# A minibinder at the surface of a winged helix protein

The starting design is a 94-residue helical minibinder that lies against a winged helix DNA-binding protein from Burkholderiales.

Target: MSSIEDRFSAALHTSARGWRLAVDRRLKHLGISQASWMAIAIVAKAATPLPQTRLAALVGVEDPTMVATIDRLVKAGYALRAPSPTDRRVKLVSLTEAGQDIYRNLKAESDVLRADLLRNIDPQALKLATEVLETLQAGIEAQL

Starting design: MTILEFLEMARSLYQNMPMNGDFRRDRMVDKFWNVMDLLVDMVEDGESREEVLALVKKFHEFYEGKVEEEENPAYKALLEEHVAILEEAIKMLQ

In silico complex, binder last:
């Protein structure tokens, strides 16, 4: 018999992988990769341009993966890199107008997908699960 | 087998690896999945063979460095698998 801790860990990782797959399949049909979508979404929601290494950590990819992802977004006209005013060695990532437009268009599609994925979950259970995951995330970050 | 078919197969391998609750190991699997996904996307978008090869070589160098730094045999073995996949991709692109 697996412990609740083992079951939680397995469910967390399996669900996260399945979620990524579902999003990737939807976004592939719209011509944008999962890593690109995650980067666009995070930058679009940020109050200020983000350091590229911070973005890599938030997306959960290796630094060279994020470099290549942002290179492709810049080439496509969706993103800009600029040196930080406080440290020229730091590259800040922001979206162009075209990048904001693609985010708005894709957000509606992703919202529909998320609603569908969550449709059979009691809203109160979803709220509790979210709080648990946020507490777990904070605890993990304190130890790393 | 084409380069695209190879990269898709490697991506699928990592997508389907059982998660075992070792947080570090599971994140390594996810991070390499993202490398494979990026490379698949580049090939599907029609990026030149030379551009794809250059990036695969950068990832190969990156992961070889991680192999050399890693002391835990299980994590080292996983990193060596990443390197082997990248080496095969290099052979196919050359």
């Amino acid at each position: 018999m697996s412990s609740i801790e083992d079951r939680f860990s397995a469910a967390l990782h399996t669900s996260a992988r399945g979620w990524r797959l579902a999003v990737d399949r939807r976004l592939k049909h719209l011509g944008i990769s999962q890593a690109s979508w995650m980067a666009i979404a995070i930058v679009a929601k940020a109050a200020t341009p983000l350091p590229q290494t911070r973005l890599a950590a938030l997306v959960g990819v290796e630094d060279p993966t994020m470099v290549a992802t942002i290179d492709r977004l810049v080439k496509a006209g969706y993103a800009l890199r600029a040196p930080s005013p406080t440290d020229r060695r730091v590259k800040l990532v922001s979206l162009t107008e075209a990048g904001q437009d693609i985010y708005r268009n894709l957000k509606a599609e992703s919202d529909v997908l998320r609603a569908d994925l969550l449709r059979n979950i009691d809203p109160q259970a979803l709220k509790l699960a979210t709080e648990v995951l946020e507490t777990l995330q904070a605890g993990i970050e304190a130890q790393l | 087998m084409t380069i695209l078919e190879f990269l898709e197969m490697a991506r699928s391998l990592y997508q389907n690896m059982p998660m075992n609750g070792d947080f570090r190991r599971d994140r390594m699997v996810d991070k390499f999945w993202n490398v494979m996904d990026l490379l698949v996307d580049m090939v599907e978008d029609g990026e030149s063979r030379e551009e794809v090869l250059a990036l695969v070589k950068k990832f190969h160098e990156f992961y070889e460095g991680k192999v050399e730094e890693e002391e835990n045999p299980a994590y080292k073995a996983l990193l060596e698998e990443h390197v082997a996949i990248l080496e095969e991709a290099i052979k196919m692109l050359q």

The binder's second helix supplies most of the contacts, with acidic side chains facing the target's Arg20 and Arg72. The loop before it meets target His13 and Arg17, while the third helix rests on the stretch from target Glu62 to Ala68.

All structures here are predictions, and every verdict on binding is computed from them rather than measured. Each mutant is made from the running best, initially the starting design, and its edits carry forward only if it improves on that design.

## The acidic face and the third helix

What happens when two binder aspartates lengthen, through D37E and D45E? Asp37 sits near the target's like-charged Asp24, and Asp45 pairs with target Arg72. The change is predicted to be harmless. Glu45 keeps its pairing, while Glu37 takes over the salt bridge to target Arg20 from binder Asp30, so the charges seem merely to trade partners.

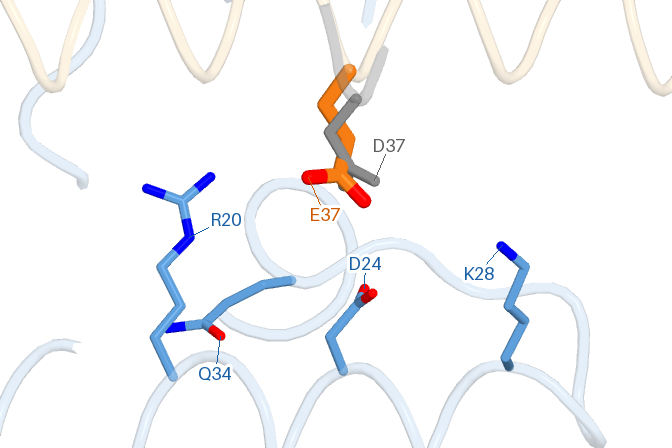
D37E near target Arg20 and Asp24, with the old side chain in gray, the new one in orange and target residues in blue. Here and below, any dashes link polar atoms that lie close in one sampled model; the discussion ignores those that don't recur across predictions.

How do D30Q and F59H fare, when Asp30 pairs with target Arg20 and Phe59 lies against target Pro64 and Thr65? They are expected to hurt. Gln30 finds no lasting partner, while His59 keeps both neighbors and hydrogen-bonds to Thr65. Either the lost charge or the more polar ring could be responsible.

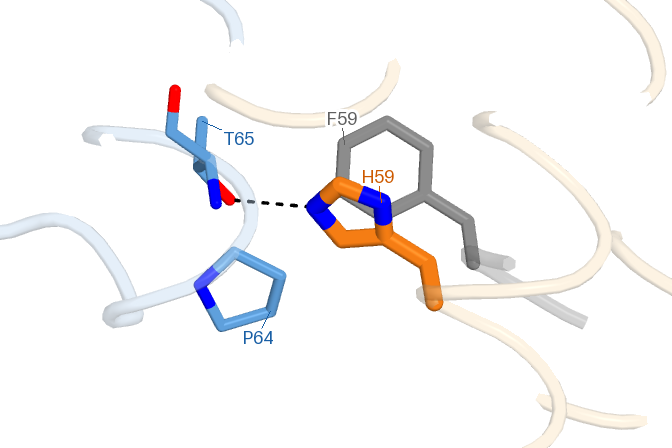
F59H beside target Pro64 and Thr65.

Suppose E47R reverses a loop charge paired with target Arg72, while F59I replaces the ring on target Pro64 and Thr65? The predicted effect is strongly negative. Arg47 faces target Arg72 and Lys75, and Ile59 only grazes Thr65. Repulsion and lost packing are both plausible causes.

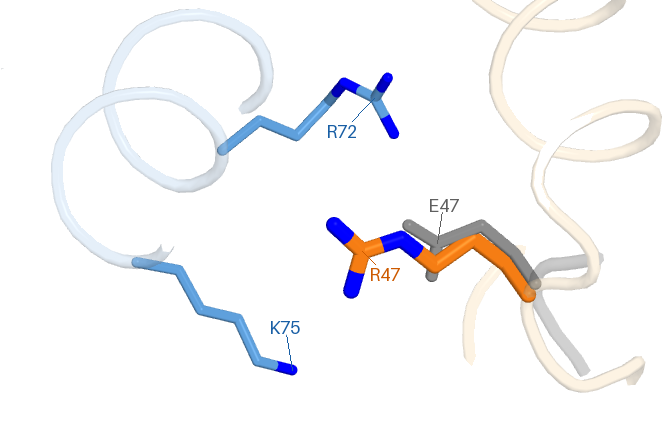
E47R near target Arg72 and Lys75.

## The first loop and its neighbors

What about M19I with F59N? Met19 rests on target His13 and Arg17, and Phe59 covers target Pro64 and Thr65. This mutant is predicted to weaken binding greatly. Ile19 preserves the loop's contacts, but Asn59 offers only a hydrogen bond to Thr65, and binder Phe62 also leaves Pro64. Uncovering that nonpolar proline is the likelier problem.

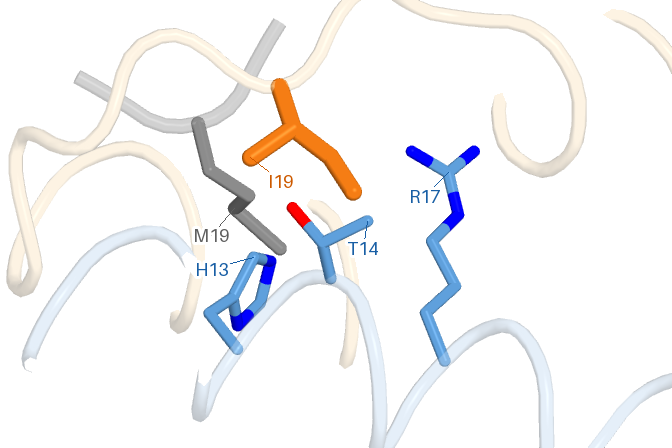
M19I among target His13, Thr14 and Arg17.

Now take M19Y, at the same spot on target His13 and Arg17, with N34G, which removes a side chain touching target Val61. What follows? Predicted binding is essentially unchanged. Tyr19 keeps both contacts and Gly34 scarcely reaches the target, suggesting that position 19 accepts a ring and Asn34 contributes little.

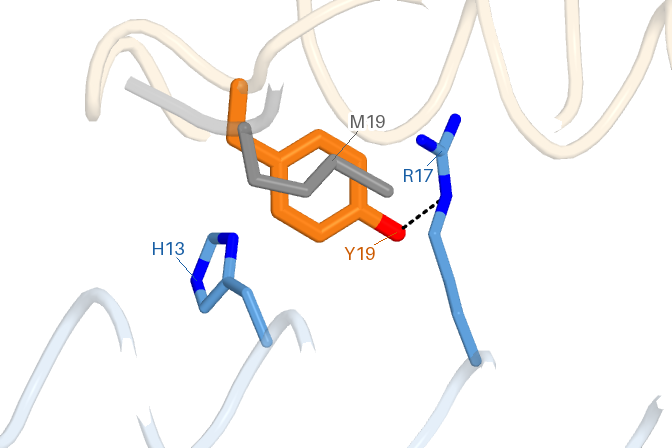
M19Y against target His13 and Arg17.

How do D26K and D41N compare? Asp26 hydrogen-bonds to target His13, while Asp41 touches target Ser33 and pairs with Arg72. The predicted effect is neutral. Lys26 lies near the positive target Arg20, and Asn41 retains only Ser33, so neither acid appears essential.

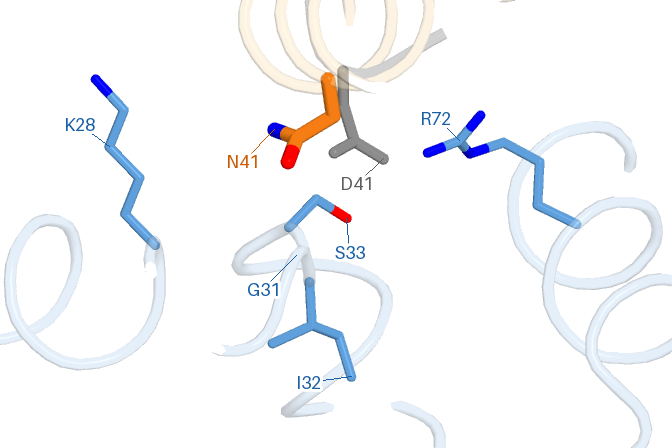
D41N near target Ile32, Ser33 and Arg72.

## Around the target's Glu62, Pro64 and Arg72

What if D30R replaces the partner of target Arg20, and F62A trims the ring lying on target Glu62 and Pro64? The pair is expected to hurt badly. Arg30 presses against the like-charged Arg20, and Ala62 makes no lasting contact. Both look unfavorable, and their effects cannot be separated.

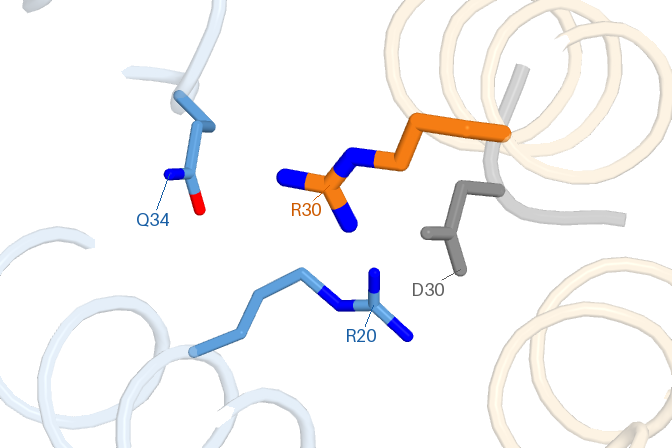
D30R beside target Arg20 and Gln34.

What do two tyrosines, L38Y and F62Y, bring? Leu38 only brushes target Thr65, Ala68, Thr69 and Arg72, while Phe62 covers target Glu62 and Pro64. The mutant is predicted to be very harmful. Tyr62 adds a hydrogen bond to Glu62, and Tyr38 settles against Ala68, Thr69 and Arg72. However, binder Asp41, Met42 and Glu47 all lose Arg72, perhaps because the new ring crowds it.

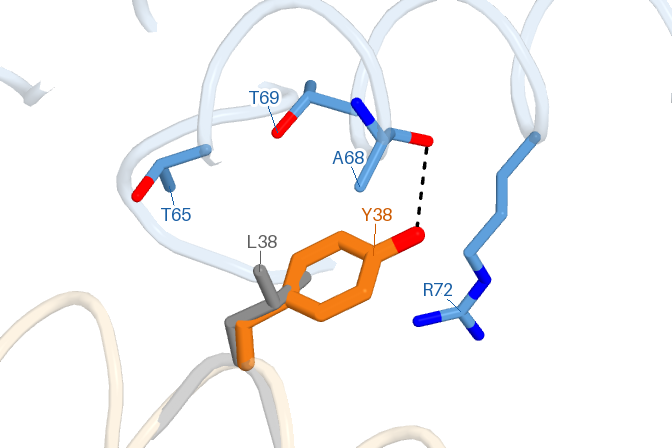
L38Y among target Thr65, Ala68, Thr69 and Arg72.

How does the binder take M17A and F62L? Met17 forms a backbone hydrogen bond with target Arg17, and Phe62 rests on target Glu62 and Pro64. These edits are predicted to be harmless. Ala17 keeps the bond, which needs no particular side chain, and Leu62 reaches both neighbors, so nonpolar bulk may suffice there.

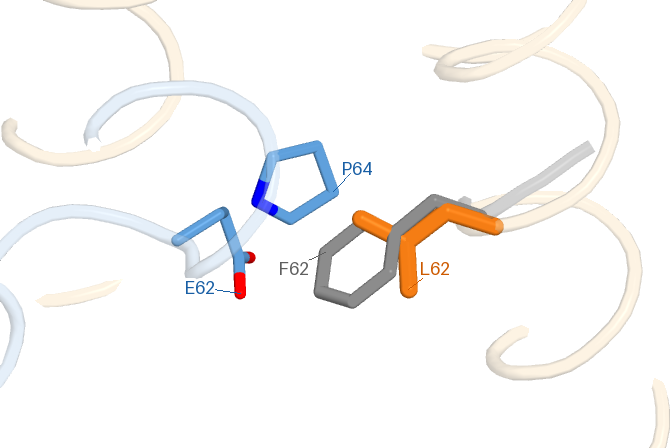
F62L against target Glu62 and Pro64.

What happens when E47R, again replacing a partner of target Arg72, comes with F59Y on target Pro64 and Thr65? Predicted binding weakens sharply. Tyr59 preserves the packing and hydrogen-bonds to Thr65, while Arg47 again confronts target Arg72 and Lys75. Suspicion falls on the charge reversal shared by both E47R mutants, though it is never tested alone.

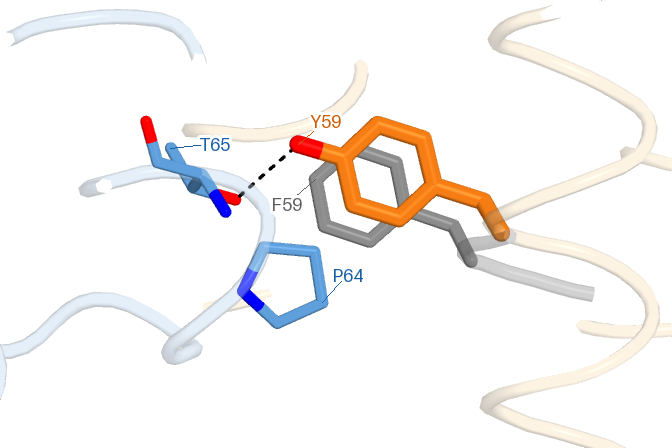
F59Y beside target Pro64 and Thr65.

Consider Q15D, where the backbone bonds to target Arg17, alongside F62L on target Glu62 and Pro64. Does anything shift? The predicted effect is negligible. Leu62 again holds its contacts, and Asp15 keeps the backbone bond while pairing with target Arg25. Salt bridges lost elsewhere may offset that addition.

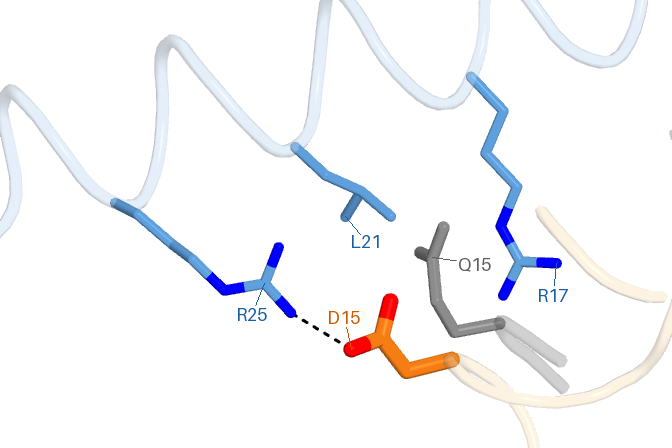
Q15D near target Arg17, Leu21 and Arg25.

And M42T with F62Y, given that Met42 leans on target Arg72 and Phe62 on target Glu62 and Pro64? This combination is predicted to be harmless. Tyr62 keeps its packing and bonds to Glu62, which points to L38Y as the earlier liability. Thr42 hardly reaches Arg72, and binder Asp41 and Glu47 lose it too, so those lost contacts alone cannot explain the L38Y mutant.

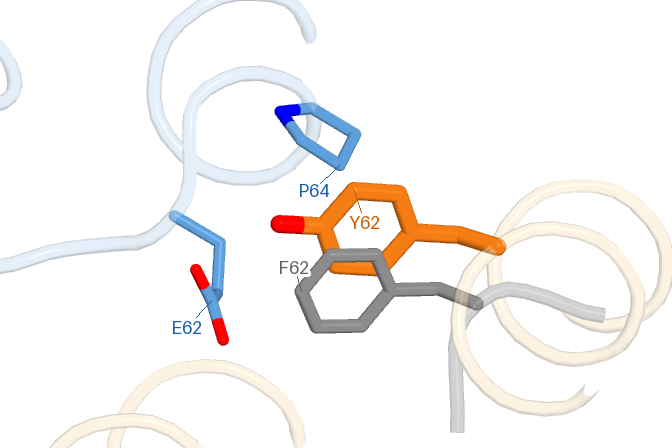
F62Y against target Glu62 and Pro64.

## The first helix and the target's loops

What comes of R11V and D41N? Arg11 lies near the like-charged target Lys28, and Asp41 meets target Ser33 and Arg72. They are expected neither to help nor to hurt. Val11 is out of contact and Asn41 keeps only Ser33, suggesting that the repulsion and the salt bridge both matter little.

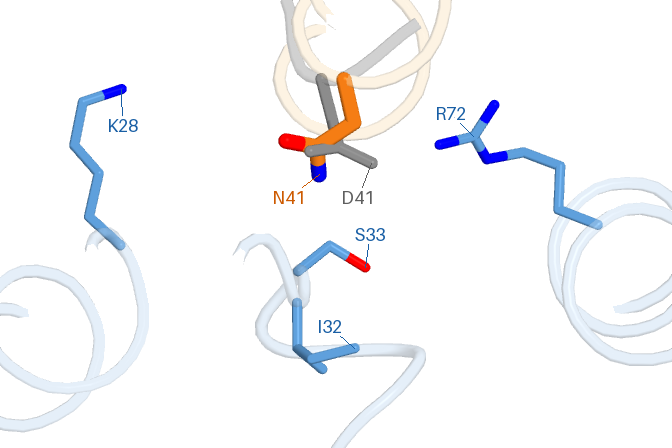
D41N with target Lys28, Ile32, Ser33 and Arg72.

What if R11E puts an acid at that position near target Lys28, while K31P replaces a lysine that lies along target Gly60, Val61 and Glu62 and pairs with the last? The predicted effect is negative. Glu11 finds no partner, and Pro31 touches only Glu62. Proline probably costs packing and strains the second helix, though the edits are not separated.

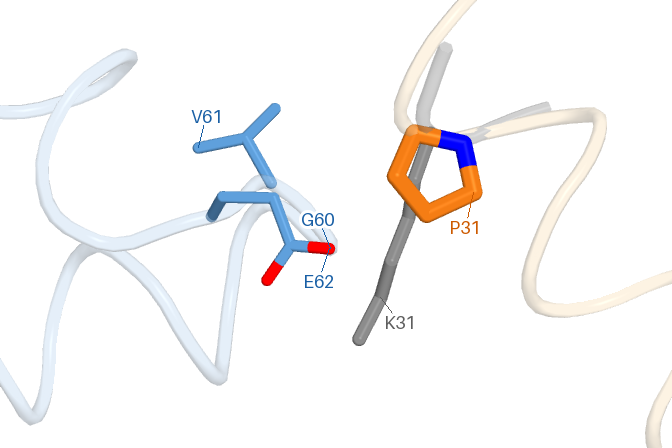
K31P beside target Gly60, Val61 and Glu62.

How about Q15E with D41H? Gln15 bonds through the backbone to target Arg17, and Asp41 contacts target Ser33 and Arg72. The mutant is predicted to strengthen binding, and it becomes the running best. Glu15 adds contact with target Leu21 and a salt bridge to Arg25. His41 gives up Arg72 but spreads over target Gly31, Ile32 and Ser33, hydrogen-bonding to the Ile32 backbone. Both reach surface that the shorter Asp15 and Asn41 miss, which may explain the gain.

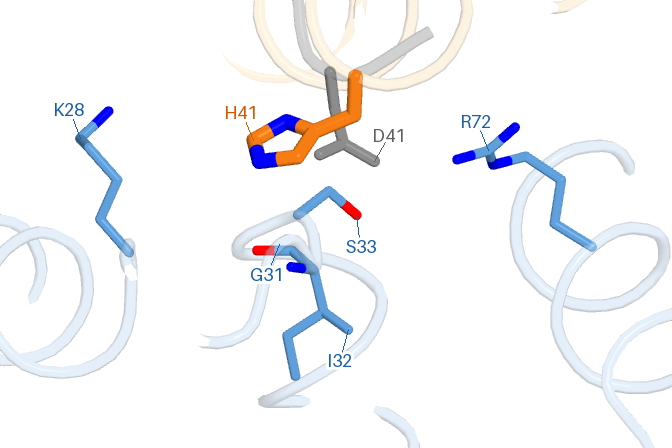
D41H by target Gly31, Ile32 and Ser33, with Lys28 and Arg72 also drawn.

## Along the second and third helices

With Glu15 and His41 in place, what do D26N and N34Q do? Asp26 hydrogen-bonds to target His13, and Asn34 touches target Val61. They are expected to help, and both join the running best. Asn26 still rests on His13, while binder Gln34 keeps Val61 and hydrogen-bonds to the target's Gln34 and Ala35 backbone. The longer amide's reach is an appealing explanation, but binder Phe23 also gains target Ser9 and Leu12, and neither edit is isolated.

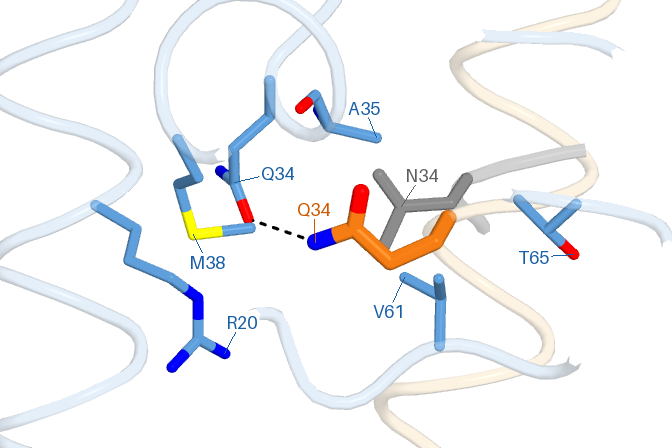
N34Q among target Gln34, Ala35 and Val61.

What changes with L55F and Y63R, where Leu55 sits on target Ala68 and Tyr63 just skims target Glu62? Predicted binding stays about level. Phe55 keeps the same neighbor, and Arg63 pairs with Glu62 as binder Lys31 lets go, apparently swapping one salt bridge for another.

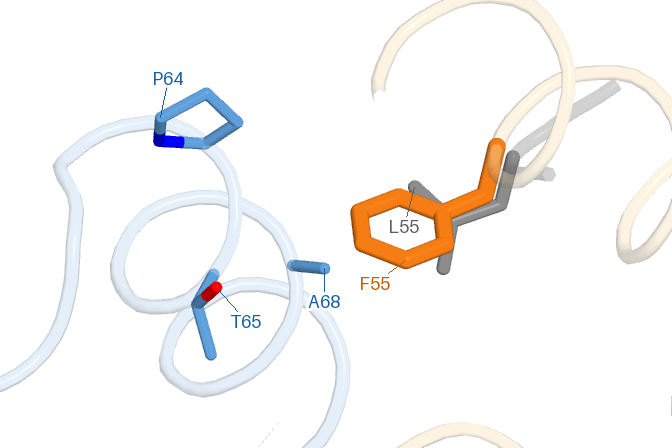
L55F near target Pro64, Thr65 and Ala68.

What if E15Q restores the original glutamine beside target Arg17 and Leu21, while F59L replaces the ring on target Pro64 and Thr65? The pair is predicted to be harmless. Gln15 holds both contacts, hinting that His41 carries more of the earlier gain. Leu59 stays on Pro64, unlike Ile59 and Asn59, so a suitably shaped nonpolar side chain seems sufficient.

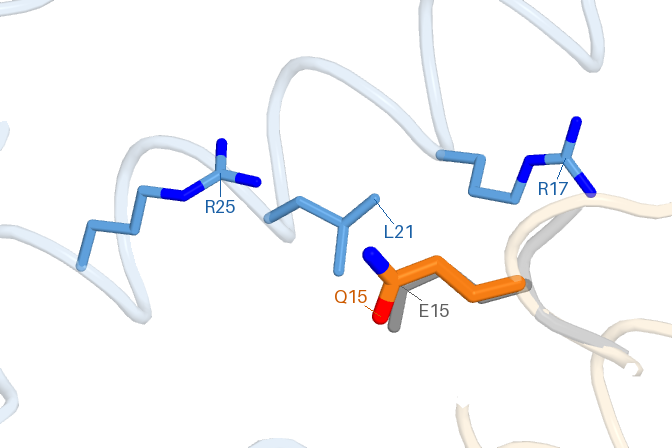
E15Q near target Arg17, Leu21 and Arg25.

How do P18Y and N26G fare, when Pro18 lightly brushes target Arg17 and Asn26 rests on target His13? They are predicted to weaken binding. Neither new residue holds a contact. Because Lys26 also lacks the His13 contact at no apparent cost, the cause may be a looser backbone, with proline gone from the loop and glycine in the helix.

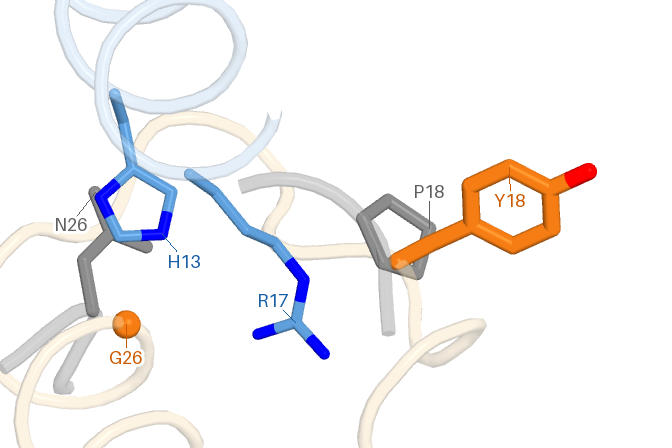
N26G and P18Y with target His13 and Arg17.

## What the target asks of a binder

The best design overall carries Q15E, D26N, N34Q and D41H. Its interface is modelled with confidence, and it is predicted to bind far better than the starting design.

Best design: MTILEFLEMARSLYENMPMNGDFRRNRMVDKFWQVMDLLVHMVEDGESREEVLALVKKFHEFYEGKVEEEENPAYKALLEEHVAILEEAIKMLQ

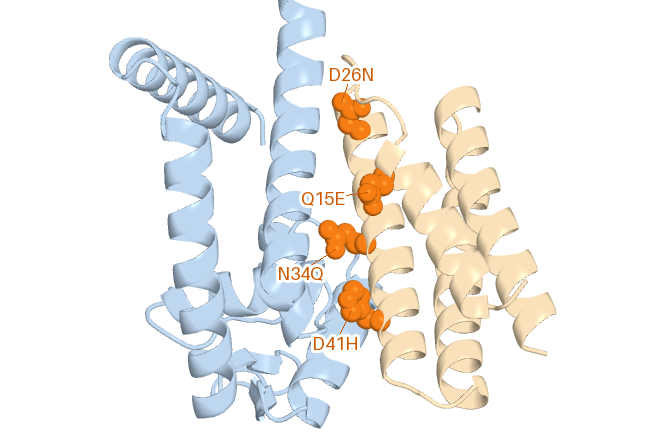
The whole complex, with the target in pale blue, the binder in pale orange and side chains that differ from the start as orange spheres.

The predictions favor a second helix whose polar side chains reach the target's backbone: glutamine at binder position 34 for target Ala35, and histidine at 41 for target Ile32. They also favor nonpolar cover for target Pro64, with phenylalanine or leucine at binder positions 59 and 62, and tyrosine tolerated at 62. The first loop bonds to target Arg17 through backbone, with methionine or tyrosine at 19 lying on target His13 and Arg17.

Acids suit binder positions 30, 45 and 47, opposite target Arg20, Arg72 and Lys75, although individual salt bridges often come and go without a predicted effect. Because every mutant pairs two edits, the warnings remain inferences. The predictions argue against arginine at 30 or 47, tyrosine at 38, polar replacements at 59, alanine at 62, proline at 31, and combining glycine at 26 with the loss of Pro18.